Researcher: The target is a DSBA-like thioredoxin domain protein from Streptomyces: MSDSTPVGTTARPVLDVWCELQCPDCRTALDDLRALRARYGDRLELRLRHFPLEKHKYAFAGAQAAEEAAVQGQGWAYVEAVLGRVEELERKGEPFLVKVARELGLDAEEFDTALIDGRHILIVDADQAEGKAIGVTGTPTYVIGDERLDGGKSQEGLRERIEEIADRLLGEREA

The starting binder is a nanobody, numbered sequentially along its chain: DVQLVESGGGLVQPGGSLRLSCAASESIADMPYMAWYRQGPGEQRELVAVIARKGFQQYADSVKGRFTISRDNAKNMVYLLMSNLRPEDTAVYYCNRLTWGPWGQGTQVTVSS

This is the structural model for those sequences.
């Protein structure tokens, strides 16, 4: 193995995406996330971080639902499915979250139980608390390296900036 | 907004017990969750216990088996029974509705030998 297995900034870059499932701007961000996934594959880790906005009644339930879907092996598929139908979540609420789980072939009975018993609350709360601590105020917000990029008002140019940072970090890792 | 007033803190020796109380200014019966948080010196506020309207409870790993959350909807009260206290449990304790709502003054718990 090379002497390039260091700790810290030379590890595989992580893109944290602070997001919630009732946010239309997070829906818009999905195309950019797919493009980043296609370009970088395993060289860039895309990590969803929960940031349920208080104004969105079902965002906290949606975050718990995403965690349960991840436990059942389909976290990103679930997030994309719900965000693709964000207006239905707004209208129908928690029954819609369970409906999407059923449509994806997840265990819908266990899924509904997880929303009721709150087993994922601590994970969601910890994410939200960390987001607030680092200055996240809206969704989507991207964090990569030392930069925080606010996508809540405009996503123009953000993917390109993320790519610049990712390429730099990957270059340092190989240097 | 719902006002939440914490009480019952104090100075206690390691291994001791305390019961914290949270009085709500409005009915809590329809609130899906009530919670206790704590904040140690220079630390972020952390969630330590949650109780759902149907009575399900969730605990941070650091307090499992030692803390018990309960609620009395008739009295609009939430409680945290803390047993086998440790110095690292020293913090200001707050109750909240597990959302963005305003925070009360909290109640100080100090565990010192």
């Amino acid at each position: 193995m090379s002497d390039s297995t260091p700790v810290g900034t030379t590890a595989r870059p992580v893109l944290d995406v602070w997001c919630e499932l009732q946010c239309p701007d997070c829906r818009t961000a999905l195309d950019d996330l797919r493009a980043l996934r296609a370009r970088y594959g395993d060289r860039l880790e895309l990590r969803l971080r929960h940031f349920p906005l208080e104004k969105h009644k079902y965002a906290f339930a949606g975050a718990q639902a995403a965690e349960e879907a991840a436990v059942q092996g389909q976290g990103w598929a679930y997030v994309e499915a719900v965000l693709g139908r964000v207006e239905e979540l707004e209208r129908k609420g928690e029954p819609f979250l369970v409906k999407v789980a059923r449509e994806l072939g997840l265990d819908a009975e266990e899924f509904d139980t997880a929303l009721i018993d709150g087993r994922h609350i601590l994970i969601v709360d910890a994410d939200q608390a960390e987001g607030k601590a680092i200055g996240v105020t809206g969704t989507p917000t991207y964090v990569i390296g030392d930069e925080r990029l606010d996508g809540g008002k405009s996503q123009e140019g953000l993917r390109e900036r993320i790519e610049e940072i990712a390429d730099r970090l990957l270059g340092e890792r190989e240097a | 907004d719902v006002q939440l007033v914490e009480s019952g803190g104090g100075l206690v020796q390691p291994g001791g017990s305390l019961r914290l109380s949270c009085a709500a200014s409005e009915s809590i019966a329809d609130m899906p969750y009530m919670a206790w948080y704590r904040q140690g010196p220079g630390e972020q506020r952390e969630l330590v216990a949650v109780i759902a309207r149907k009575g399900f409870q969730q605990y941070a790993d650091s307090v499992k088996g030692r803390f018990t959350i309960s609620r009395d909807n008739a009295k609009n009260m939430v409680y945290l029974l803390m047993s086998n206290l440790r110095p690292e449990d020293t913090a200001v304790y707050y109750c909240n509705r597990l959302t963005w709502g305003p925070w009360g003054q909290g109640t100080q718990v100090t565990v010192s030998s």

How does it sit?

Modeller: Every structure and effect here is computed, not measured. Binder Tyr33 in CDR1, Val50 in CDR2 and Leu98 in CDR3 gather around the target's helical Ile121, with Leu98 also against target Phe60. Tyr33 hydrogen-bonds to the backbone of target Leu115. In CDR2, Phe56 lies on target Ile116 and Asp117, and Gln58 bonds to the Asp117 backbone. Framework Tyr37 and Leu47 meet target Asp125, while CDR3's Trp100 reaches target Phe51, Pro52, Glu54, Gln128 and Lys132. This design is our first parent sequence.

Researcher: Tell me whether Y59H with L98N leaves binding better or worse.

Modeller: Far worse, by prediction, with no reliable pose. Binder Tyr59 only grazes target Leu122, so the likelier cause is polar asparagine replacing leucine against the target's hydrophobic Phe60 and Ile121.

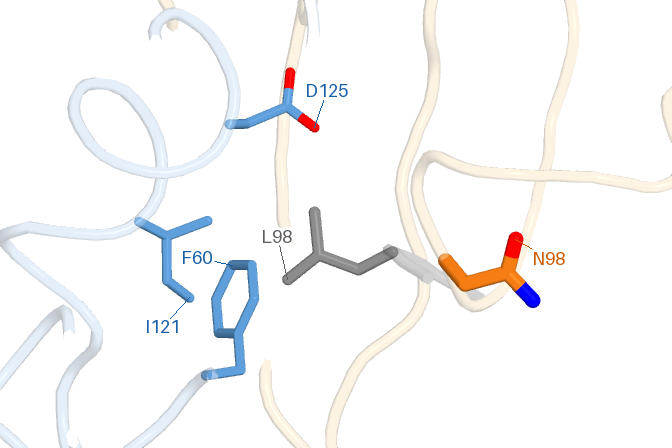
L98N overlaid on the parent pose, with the old side chain gray, the new one orange, and target Phe60, Ile121 and Asp125 blue. These views use one predicted model apiece and draw its polar contacts as dashes; the discussion ignores those that don't recur across predictions.

Researcher: Would you expect Y33N, L98Y, W100Y and G101Q to loosen the hold?

Modeller: Yes, the predicted hold loosens greatly, and the placement becomes uncertain. Both Tyr33 and Leu98 are replaced around target Ile121, and Trp100's broad ring shrinks, so blame can't be assigned.

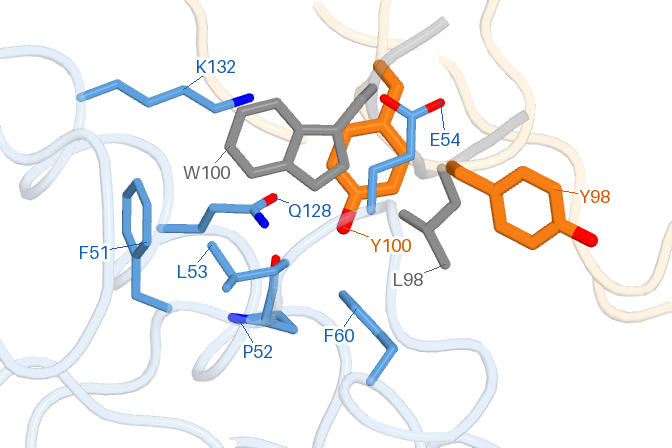
W100Y and L98Y overlaid on the parent pose, near target Pro52, Glu54 and Phe60.

Researcher: Determine whether binding rises after L98S alone.

Modeller: No, predicted binding falls steeply, leaving no trustworthy pose. This isolates position 98: small, polar serine probably cannot cover target Phe60 and Ile121 as leucine does.

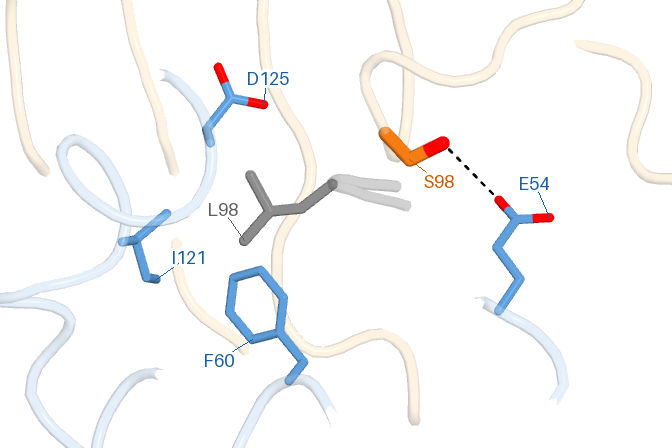
L98S beside target Phe60, Ile121 and Asp125.

Researcher: Are Y33R, Q58L, Y59R and L98F tolerated without loss of affinity?

Modeller: No, much predicted affinity is lost, and no arrangement is convincing. Leu58 cannot make glutamine's bond to target Asp117, while Arg33 brings charge and Phe98 bulk beside target Ile121. Any could contribute.

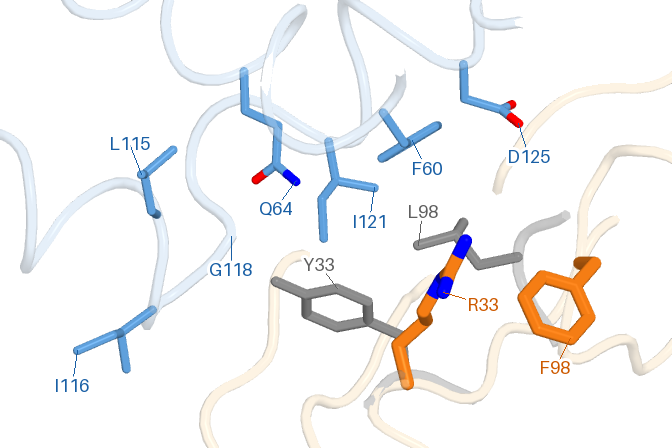
Y33R and L98F overlaid on the parent pose, near target Phe60, Leu115 and Ile121.

Researcher: Does Y59S with L98A improve binding, or is it a liability?

Modeller: It's a large predicted liability, without a dependable pose. Alanine is nonpolar but probably too short to reach target Phe60 and Ile121, though Y59S may contribute.

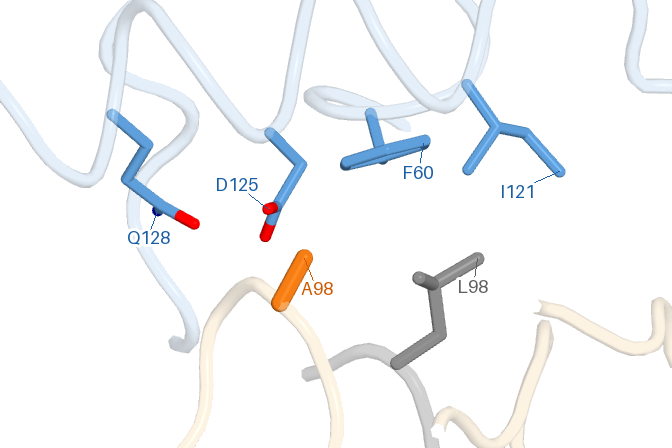
L98A beside target Phe60 and Ile121.

Researcher: Is binding better or worse with A52D and Y59F?

Modeller: Far worse in the model, which cannot place the binder with confidence. Binder Ala52 and Tyr59 only brush target Ile116 and Leu122, respectively. Perhaps the new aspartate is repelled by the target's nearby Asp117.

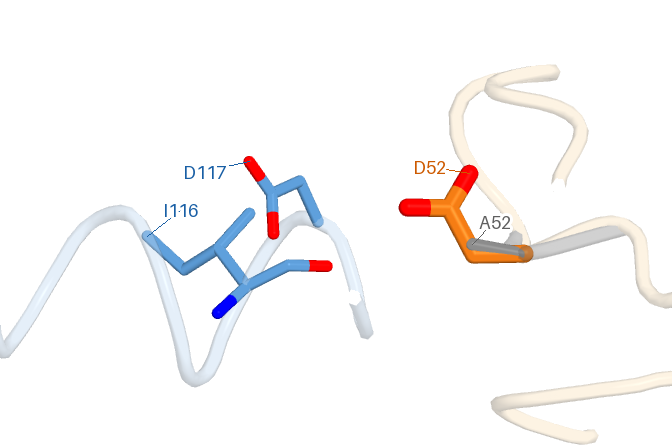
A52D overlaid on the parent pose, near target Ile116 and Asp117.

Researcher: Would Y33G, K54D, F56R and L98M loosen the hold?

Modeller: Yes, it is predicted to loosen severely, with no settled pose. Glycine removes Tyr33's ring and hydrogen bond, and two CDR2 charges change near target Ile116, so methionine at 98 can't be judged separately.

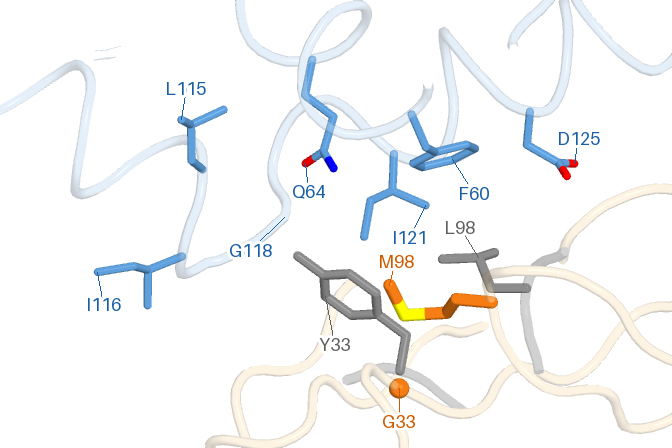
L98M and Y33G overlaid on the parent pose, near target Phe60, Leu115 and Ile121.

Researcher: Does binding rise after Y33E and F56N?

Modeller: No, computed binding drops sharply, and the pose shifts. Glu33 still touches target Ile121 but loses the Leu115 backbone bond, plausibly because a carboxylate cannot donate one. Asn56 keeps only target Asp117. Binder Arg53 gains a salt bridge to target Glu94, but Tyr37 and Gln58 lose their hydrogen bonds.

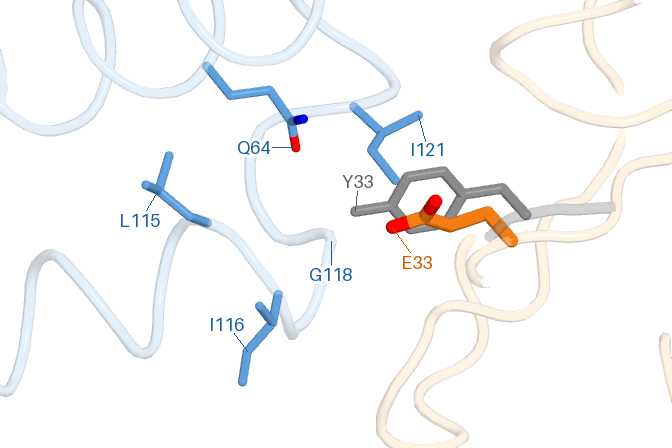
Y33E among target Gln64, Leu115 and Ile121.

Researcher: Are Y33Q, F56L, L98I and W100Q tolerated?

Modeller: Yes, with predicted affinity about unchanged, so the parent sequence stays. Gln33 bonds to the backbones of target Leu115 and Ile116, suggesting that a donor can stand in for tyrosine. Ile98 preserves the packing on target Phe60 and Ile121, and Leu56 retains target Asp117. Gln100 makes no lasting contact, so tryptophan seems dispensable here.

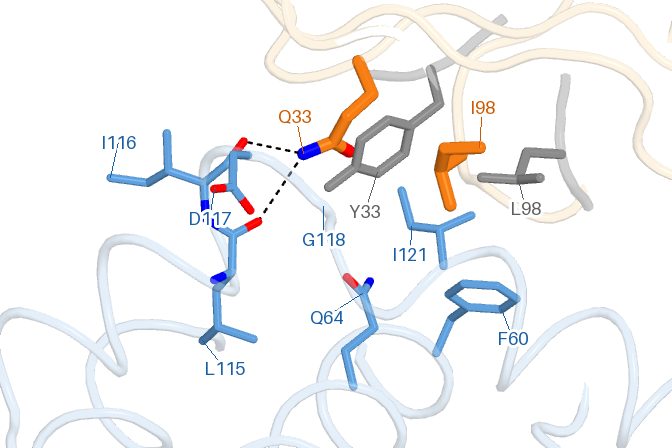
Y33Q and L98I near target Phe60, Leu115, Ile116 and Ile121.

Researcher: Is F56H an improvement or a liability?

Modeller: It improves predicted binding and becomes the parent sequence. His56 keeps the contact with target Asp117 and gives up Ile116. A polar ring may suit that acidic neighbour, but no new bond appears to explain the gain.

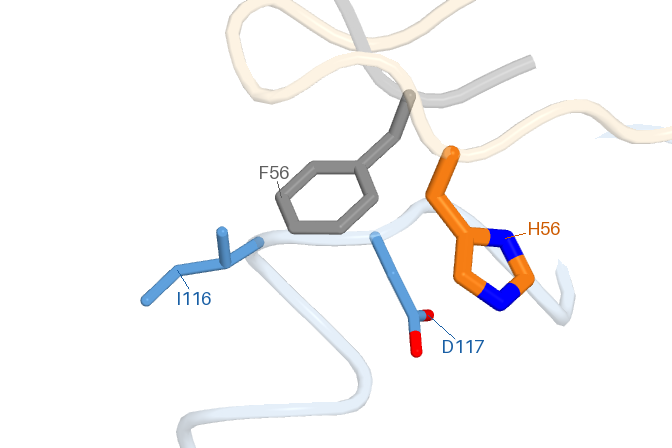
F56H beside target Ile116 and Asp117.

Researcher: Tell me whether W100R leaves binding better or worse.

Modeller: Neither; predicted binding looks about equal, and the mutation is not kept. In this parent, Trp100 rests only on target Glu54. Arginine just skims target Glu54 and Lys57, forming no salt bridge.

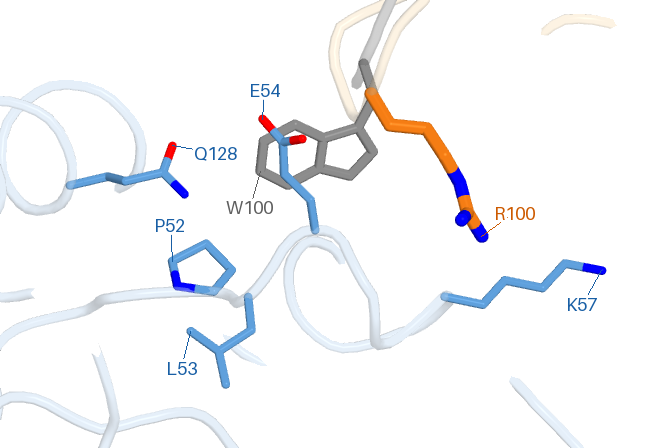
W100R near target Glu54 and Lys57.

Researcher: Would you expect Y33L to loosen the hold?

Modeller: Yes, the modelled hold is far looser, with no credible pose. Tyr33 lies against target Gly118 and Ile121 while bonding to the Leu115 backbone. Leucine is shorter and cannot make that bond, so hydrophobicity alone seems insufficient.

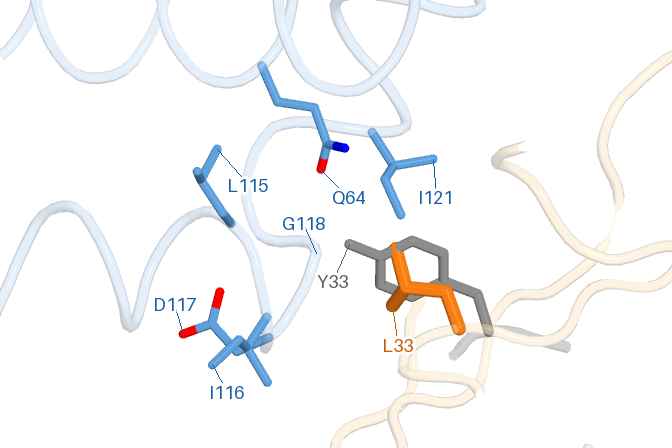
Y33L among target Leu115, Gly118 and Ile121.

Researcher: Determine whether binding rises after P32K and L98V.

Modeller: Yes, predicted binding rises, and both mutations enter the parent sequence. Where Pro32 made no stable contact, Lys32 forms a salt bridge with the target's helical Glu94. Val98 still packs against target Phe60 and Ile121, and binder Thr99 now joins it on Phe60, although Tyr37 loses its bond to target Asp125. The charge pair is an appealing explanation, but neither mutation is isolated.

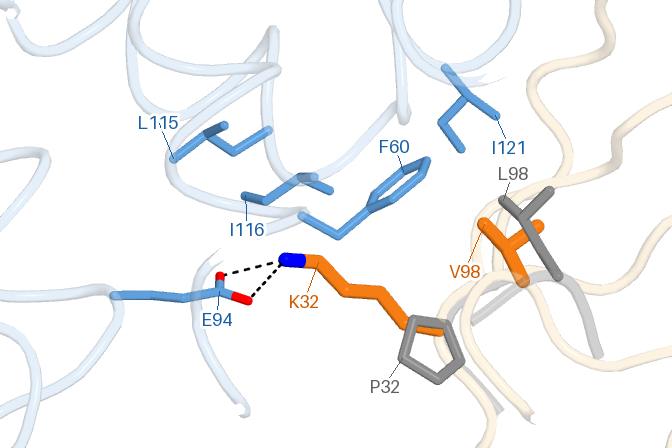
L98V and P32K near target Phe60, Glu94 and Ile121.

Researcher: Is Y33L tolerated in this parent?

Modeller: No, predicted affinity falls a long way. Here Tyr33 bonds to target Gln64 as well as Leu115. Leucine loses both bonds and the Ile121 packing, only glancing off target Gln64, Ile116 and Gly118.

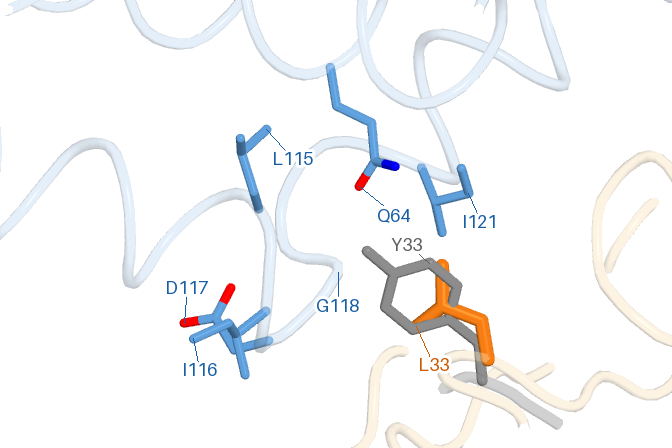
Y33L near target Gln64, Ile116 and Gly118.

Researcher: Does T99N help binding, or is it a liability?

Modeller: Neither; the mutant is predicted to be neutral and is set aside. Asparagine, another small polar residue, lies against target Phe60 as threonine does.

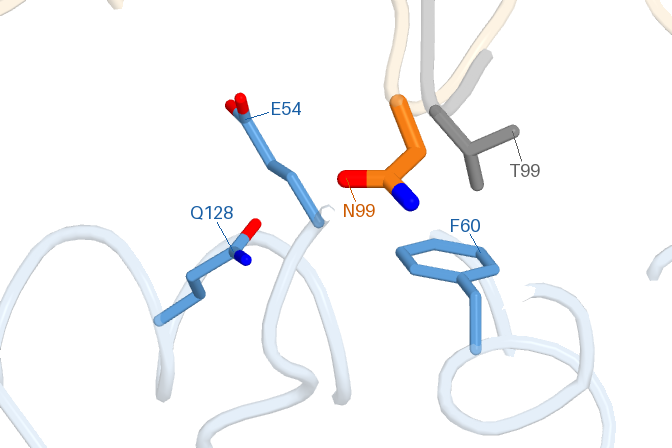
T99N beside target Phe60 and Gln128.

Researcher: Does G101S leave binding better or worse?

Modeller: About equal in the prediction, so the parent stands. Serine adds a hydroxyl to CDR3, but neither it nor glycine engages the target consistently.

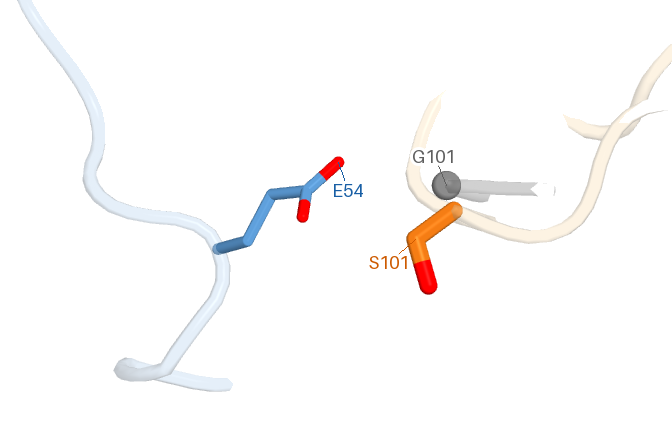
G101S near target Glu54.

Researcher: Would A52L with Q58N loosen the hold?

Modeller: No, the expected hold is about unchanged, and the parent stays. Position 52 trades target Asp117 for hydrophobic Ile121. Asn58 bonds to the backbones of target Asp117 and Gly118 but loses glutamine's packing on Arg119 and Leu122. Binder Tyr37 regains target Asp125 while Tyr33 loses its Leu115 bond, so gains and losses may cancel.

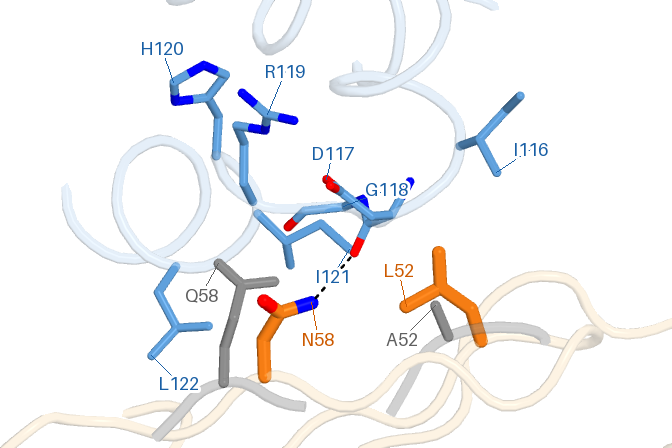
Q58N and A52L near target Asp117, Gly118 and Ile121.

Researcher: Does binding rise after A52L, Q57T, T99N and G101S together?

Modeller: Yes, predicted binding rises, and all four are kept. Leu52 covers target Gly118 and Ile121. Asn99 adds a hydrogen bond to target Gln128, and Ser101 bonds to Glu54 in a target loop; neither does so as a single mutation. Binder Tyr37 recovers target Asp125, and Tyr33 exchanges its Leu115 bond for packing on Phe60. Position 57 has no persistent contact before or after. The mutations may cooperate, but none earns individual credit.

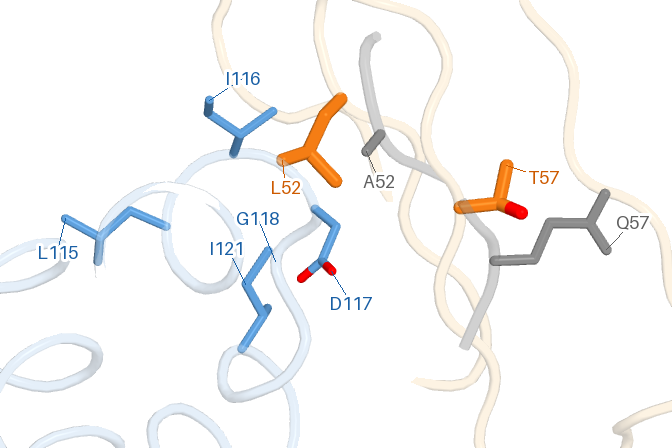
A52L and Q57T near target Asp117, Gly118 and Ile121.

Researcher: Which design is best overall?

Modeller: That last mutant, carrying P32K, A52L, F56H, Q57T, L98V, T99N and G101S. Its modelled interface is confident, and it is predicted to bind far better than the starting design: DVQLVESGGGLVQPGGSLRLSCAASESIADMKYMAWYRQGPGEQRELVAVILRKGHTQYADSVKGRFTISRDNAKNMVYLLMSNLRPEDTAVYYCNRVNWSPWGQGTQVTVSS

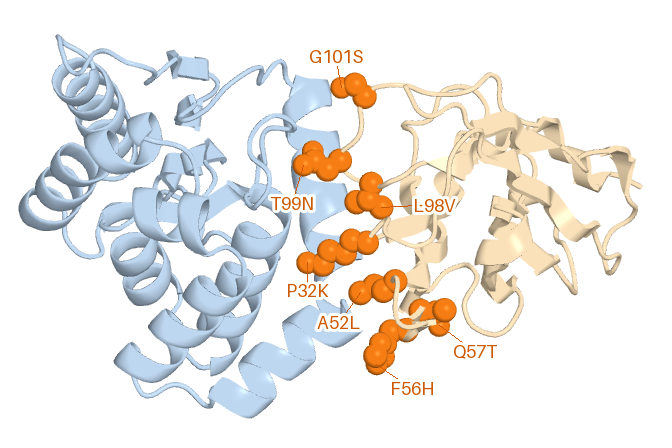
The final complex, with the target pale blue, the binder pale orange and the side chains changed from the start as orange spheres.

Researcher: What does this target want from a binder?

Modeller: The predictions favor covering target Phe60 and Ile121 with binder Tyr33, Val50, Leu52 and a branched aliphatic residue at 98: leucine, isoleucine or valine. Position 33 seems to need both reach and a hydrogen-bond donor, supplied by tyrosine or, in one combination, glutamine.

Around that core, they favor polar partners: Lys32 for target Glu94, His56 and Gln58 for Asp117, Tyr37 for Asp125, Asn99 for Gln128 and Ser101 for Glu54. Framework Leu47 covers target Leu122, and binder position 100 is comparatively permissive.

They argue most clearly against serine at 98 and leucine at 33. Other small, polar or aromatic residues at 98, and acidic ones at 33 or 52, look unfavorable too, though that evidence comes only from combined mutations.